The target was a bacterial NADAR domain-containing protein.

Target sequence: MATLPIPQPQPVPGSSVSLVAFYFPGPSRHHPGERQDAYGRWTPWDEACQAPFLGNFWPCTLTIQPPGKPAGTFQTAEAAFQATKWWDDDAVRHRFEAAKTGDEAYSIKSGLSGADPSYAGFSRPGPHIPPYDEAREGAMWAVLSAKFAAPDFEAGLLATGDAYLLEHNESATRDRYWSDGRDGGGKNRLGLQLMALRATLGGSGVPAGAPALADLAATAETL

Starting minibinder sequence: SKEENFIFELQLFKAMVKELISQLISSKPENPEEIKEEIKKYAKRLIGAIKYFLKKIEEYLKS

All structures and effects described here came from computational prediction rather than measurement, and real binding may differ.

## Mutant 1: L12F and Y52R

The binder mutations L12F and Y52R together moved predicted binding downward. They put an aromatic ring in place of a leucine in helix 1 and a positive charge in place of a tyrosine in helix 2. Neither the starting binder nor the mutant could be placed reliably on the target, so no contacts explained the decline. The starting sequence remained the working design.

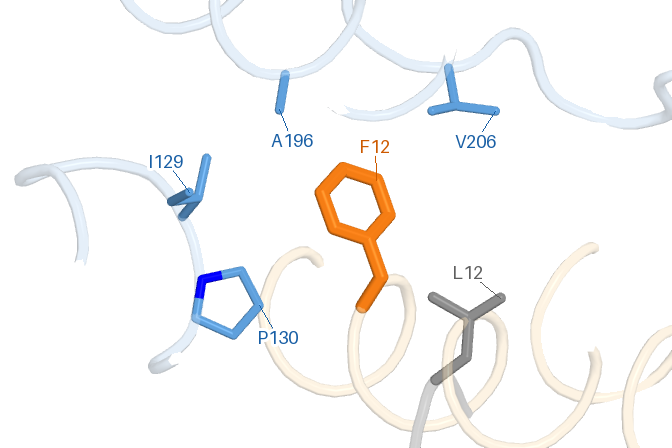
L12F near target I129, P130, A196 and V206, with the previous binder overlaid on the new pose (old side chain gray, new side chain orange, target residues blue). Dashes in these pictures mark polar contacts in a single prediction; the discussion ignores those that don't recur across predictions.

## Mutant 2: F8L and L12H

Bearing F8L and L12H, the binder was predicted to bind the target less strongly. Both mutations lay in helix 1, where one exchanged an aromatic ring for a smaller aliphatic group and the other made a hydrophobic position more polar. The binding geometry stayed uncertain, and neither mutation was kept.

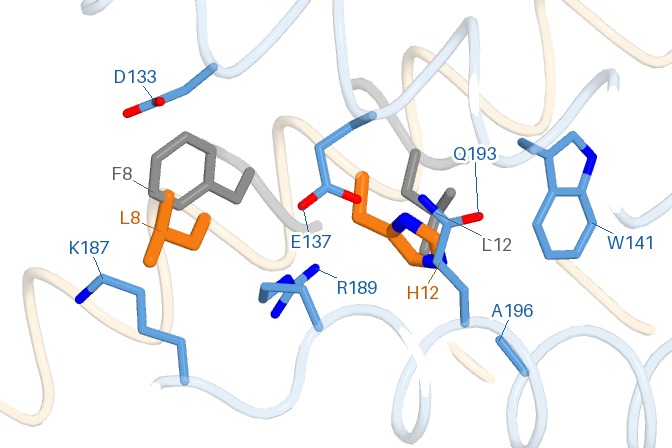
F8L and L12H, shown with target residues including E137, W141, R189 and Q193.

## Mutant 3: R45N

Introducing R45N gave a decline in predicted binding. A long, positively charged side chain in binder helix 2 became a short, neutral amide. With no dependable model of either complex, the effect could not be traced to a contact, and R45 was retained.

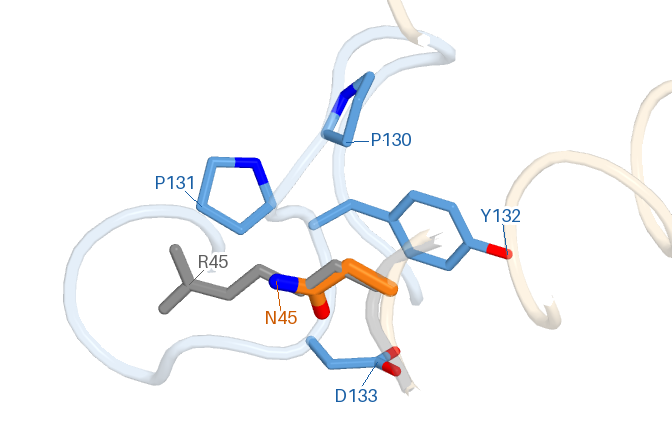
R45N near target P130, P131, Y132 and D133, with the previous binder overlaid on the new pose.

## Mutant 4: S1H

S1H amounted to a downgrade in modelled binding. It placed an imidazole ring in the loop at the binder's N-terminus. The binder's position on the target was still unresolved, leaving the result unexplained, and the working design was unchanged.

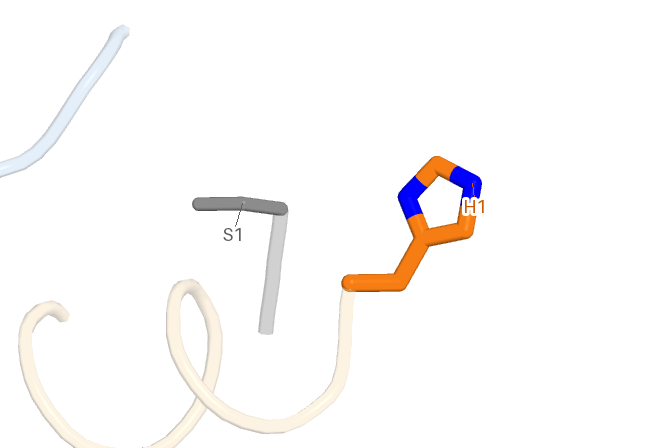
S1H, with the previous binder overlaid on the new pose and no target residue near enough to be drawn.

## Mutant 5: E19F and E38K

The mutant carrying E19F and E38K was classed as reducing predicted affinity. One binder glutamate, in helix 1, became a hydrophobic aromatic residue, and another, in helix 2, had its charge reversed. No trustworthy interface emerged to account for the loss, and both mutations were dropped.

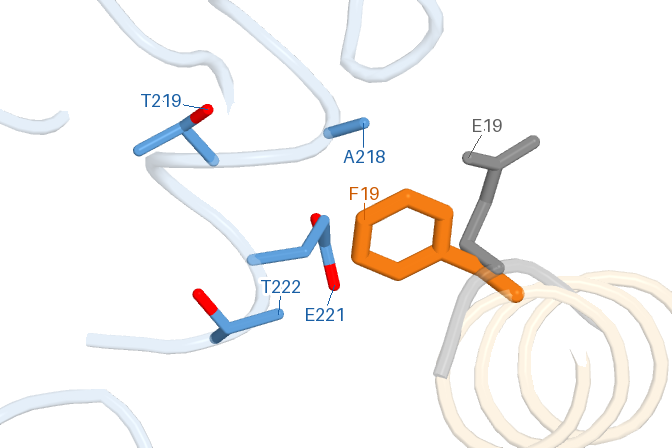
E19F near target A218, T219, E221 and T222, with the previous binder overlaid on the new pose.

## Mutant 6: K18D and E19Y

Following K18D and E19Y, the complex was predicted to be far more stable. The binder, previously without a defined placement, now engaged the target through both of these helix 1 positions. Binder D18 formed a hydrogen bond with target S123, while Y19 lay against W141, A142 and S145 on a target helix.

A tryptophan beside small residues offers a surface that suits an aromatic ring better than a charged carboxylate, which is costly to remove from water. Phenylalanine at position 19 had not helped in mutant 5, however, so the tyrosine hydroxyl or the different accompanying mutations may have mattered. Neither K18D nor E19Y was tested alone, and the gain could be assigned only to the pair. Both entered the working design.

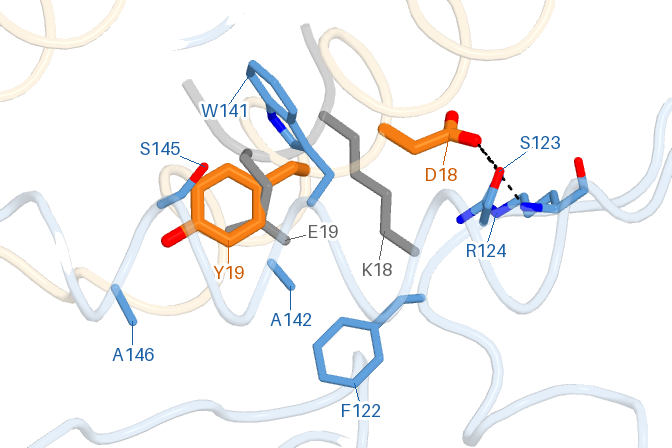
K18D and E19Y, shown with target residues including S123, W141, A142 and S145.

## Mutant 7: G48N

With G48N, predicted binding moved upward. The glycine in binder helix 2 had only grazed target T200, whereas the asparagine rested against that residue and hydrogen-bonded to its backbone. Binder A15 also gained contact with target W141. The short amide probably helped by spanning a gap that glycine left open and supplying a partner for the target's main chain. G48N was carried forward.

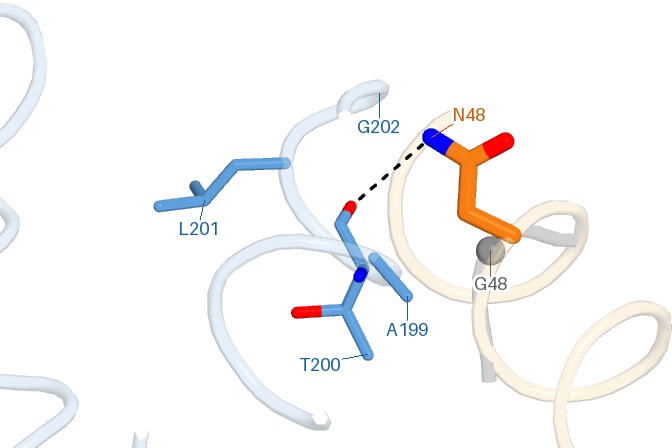
G48N beside target A199, T200, L201 and G202.

## Mutant 8: S26E and N48D

Carrying S26E and N48D, the binder was expected to hold the target less tightly. In helix 1, S26 had made only marginal contact with target Q65. E26 lay against Q65 and formed hydrogen bonds to it and to the backbone of target G68, and binder S22 gained contact with target P67. In helix 2, D48 still touched target T200 but lost the backbone hydrogen bond.

Aspartate resembles asparagine in shape but, when charged, cannot donate a hydrogen bond to a backbone carbonyl. That loss may have outweighed the new contacts, although the two mutations were not separated. The working design kept S26 and N48.

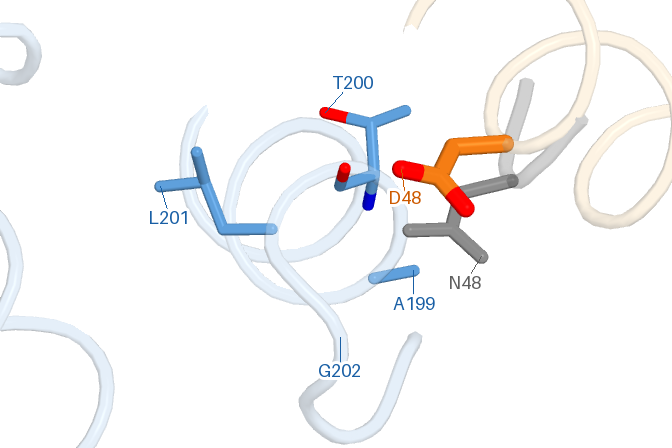
N48D beside target A199, T200, L201 and G202.

## Mutant 9: P32E

Introducing P32E produced essentially no shift in predicted binding. Neither proline nor glutamate at this position in binder helix 2 made persistent contact with the target, consistent with a site outside the interface. The mutation was not adopted.

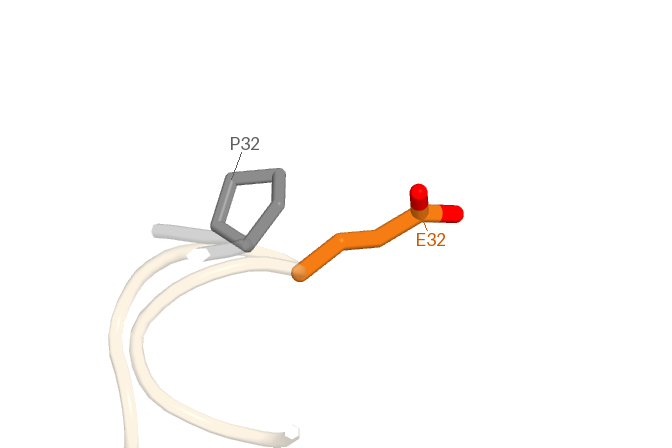
P32E, with no target residue near enough to be drawn.

## Mutant 10: F8V and I21L

F8V and I21L, both in helix 1, together represented an upgrade to computed binding. Binder F8 had contacted target Y177 and R189. The smaller V8 sat against target E137 and R189, and the neighboring binder residue E9 gained a salt bridge to R189. Position 21 made no lasting target contact as either isoleucine or leucine.

Removing the bulky ring may have allowed the charge pair to form, though an indirect contribution from L21 could not be excluded. Both mutations joined the working design.

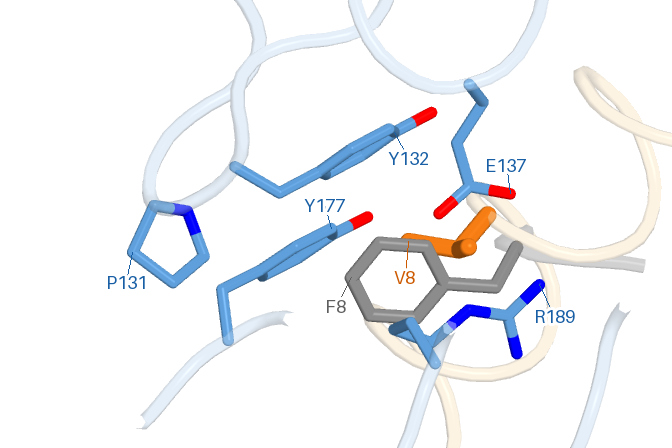
F8V with target P131, Y132, E137, Y177 and R189.

## Mutant 11: A15I and Y60F

The prediction classed the combination of A15I and Y60F as affinity-reducing. In binder helix 1, A15 had touched only target W141, while I15 also reached E134, E137 and G138. Binder Y52 gained contact with target A199, but V8 lost its contacts with target E137 and R189. Position 60, in helix 2, had no consistent target contact before or after.

The larger side chain at position 15 may have displaced helix 1, but this mutant alone could not distinguish that from an effect of Y60F. Neither mutation was kept.

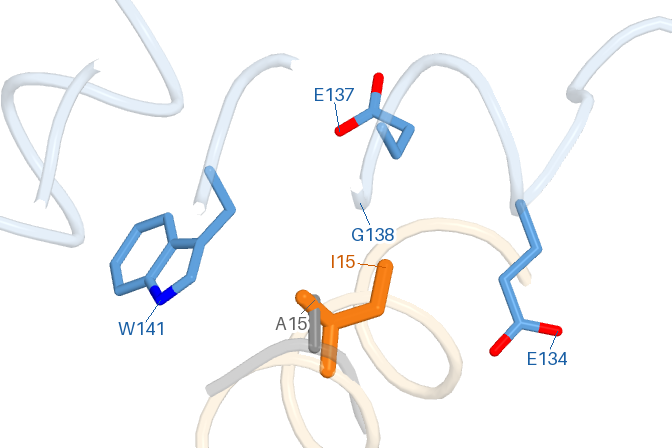
A15I with target E134, E137, G138 and W141.

## Mutant 12: S26N and R45N

After S26N and R45N, the modelled complex was less stable. Binder position 26 did not steadily engage the target with either side chain. R45, in helix 2, had rested against target L201, and the shorter asparagine lost this contact, making R45N the likelier cause. The working design stayed as it was.

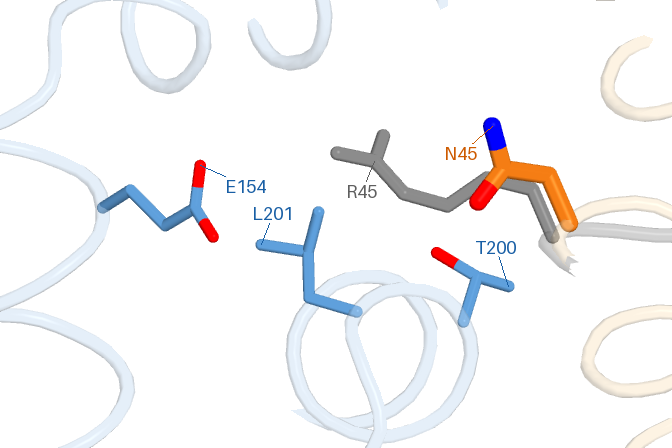
R45N with target E154, T200 and L201.

## Mutant 13: A15I

On its own, A15I sent predicted binding downward. The isoleucine kept alanine's contact with target W141 and added E137 and G138. As in mutant 11, binder Y52 gained contact with target A199 while V8 lost contact with target R189.

The decline therefore did not require Y60F. A bulky, β-branched residue probably fitted poorly where helix 1 approached the target helix closely, adding local contacts at the expense of the fit farther along. A15 was retained.

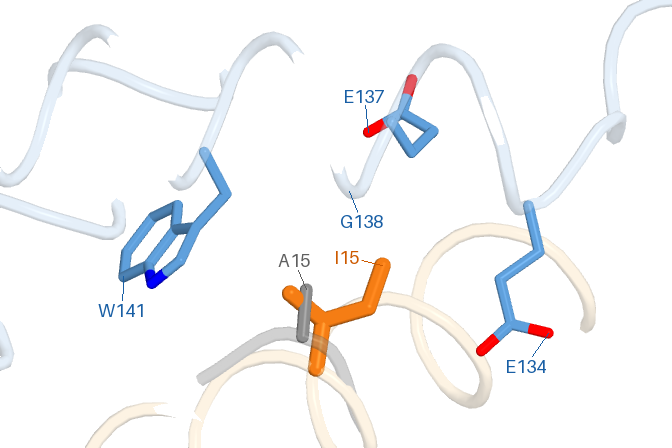
A15I beside target E134, E137, G138 and W141.

## Mutant 14: R45N

Bearing R45N alone, the binder was predicted to bind more weakly. The contact with target L201 disappeared, and N45 only brushed target T200. Arginine's long aliphatic stem can cover a leucine, so reach and nonpolar surface plausibly mattered more here than charge. The result agreed with mutants 3 and 12, although the former had offered no reliable contacts for comparison. The working design kept R45.

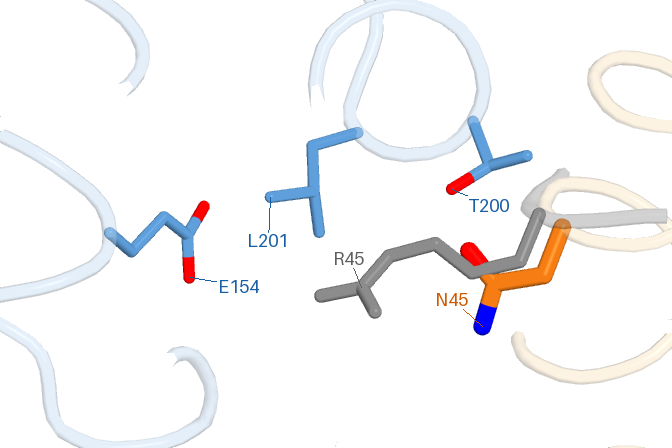
R45N beside target E154, T200 and L201.

## Mutant 15: E9R and L12G

Introducing E9R and L12G caused a large decline in predicted binding. In helix 1 of the working design, E9 had formed a salt bridge with target R189, and L12 had nestled against target W141 and Q193. The mutant could no longer be positioned on the target with confidence.

Arginine at position 9 would be expected to repel R189, while glycine at position 12 would remove a hydrophobic contact and could destabilize the helix. Either or both may have been responsible, and neither mutation was kept.

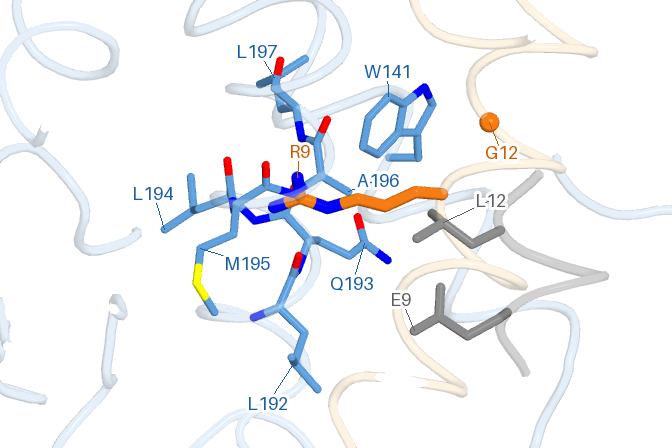
E9R and L12G, with the mutant overlaid on the earlier design's pose, near target residues including W141, L192, Q193 and A196.

## Final design and target preferences

The best design was mutant 10, which carried F8V, K18D, E19Y, I21L and G48N. It was predicted to bind far better than the starting sequence, through a confidently modelled interface.

Final sequence: SKEENFIVELQLFKAMVDYLLSQLISSKPENPEEIKEEIKKYAKRLINAIKYFLKKIEEYLKS

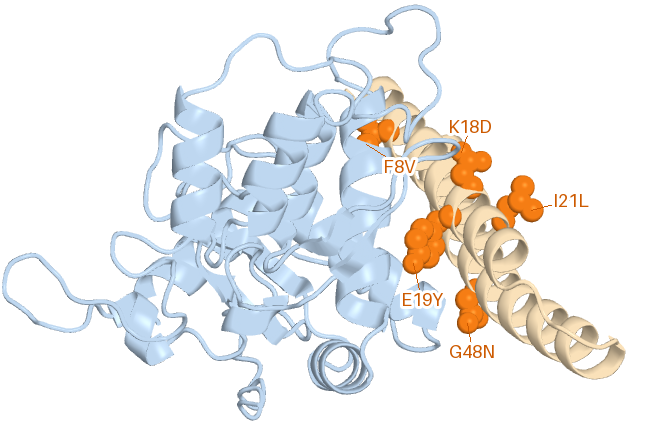
The final complex, with the target in pale blue, the binder in pale orange and the side chains that differ from the start as orange spheres.

The predictions favored a binder that surrounded target W141 with a largely hydrophobic helical face, here L12, A15, M16 and Y19. Position 15 did better small, and tyrosine at position 19, introduced together with D18, extended the contact to target A142 and S145. Nearer the binder's N-terminus, a compact V8 and an acidic E9 met target R189, while I7 and Q11 touched target Y132 and E134, respectively. On helix 2, the favored design had a long side chain at position 45 to reach target L201, an amide at position 48 to hydrogen-bond with the backbone of target T200, and Y52 against target A196.

The predictions disfavored enlarging binder A15 to isoleucine or shortening R45 to asparagine. On the less direct evidence of paired mutations, they also argued against aspartate at position 48, a positive charge at position 9 and glycine in place of the leucine at position 12.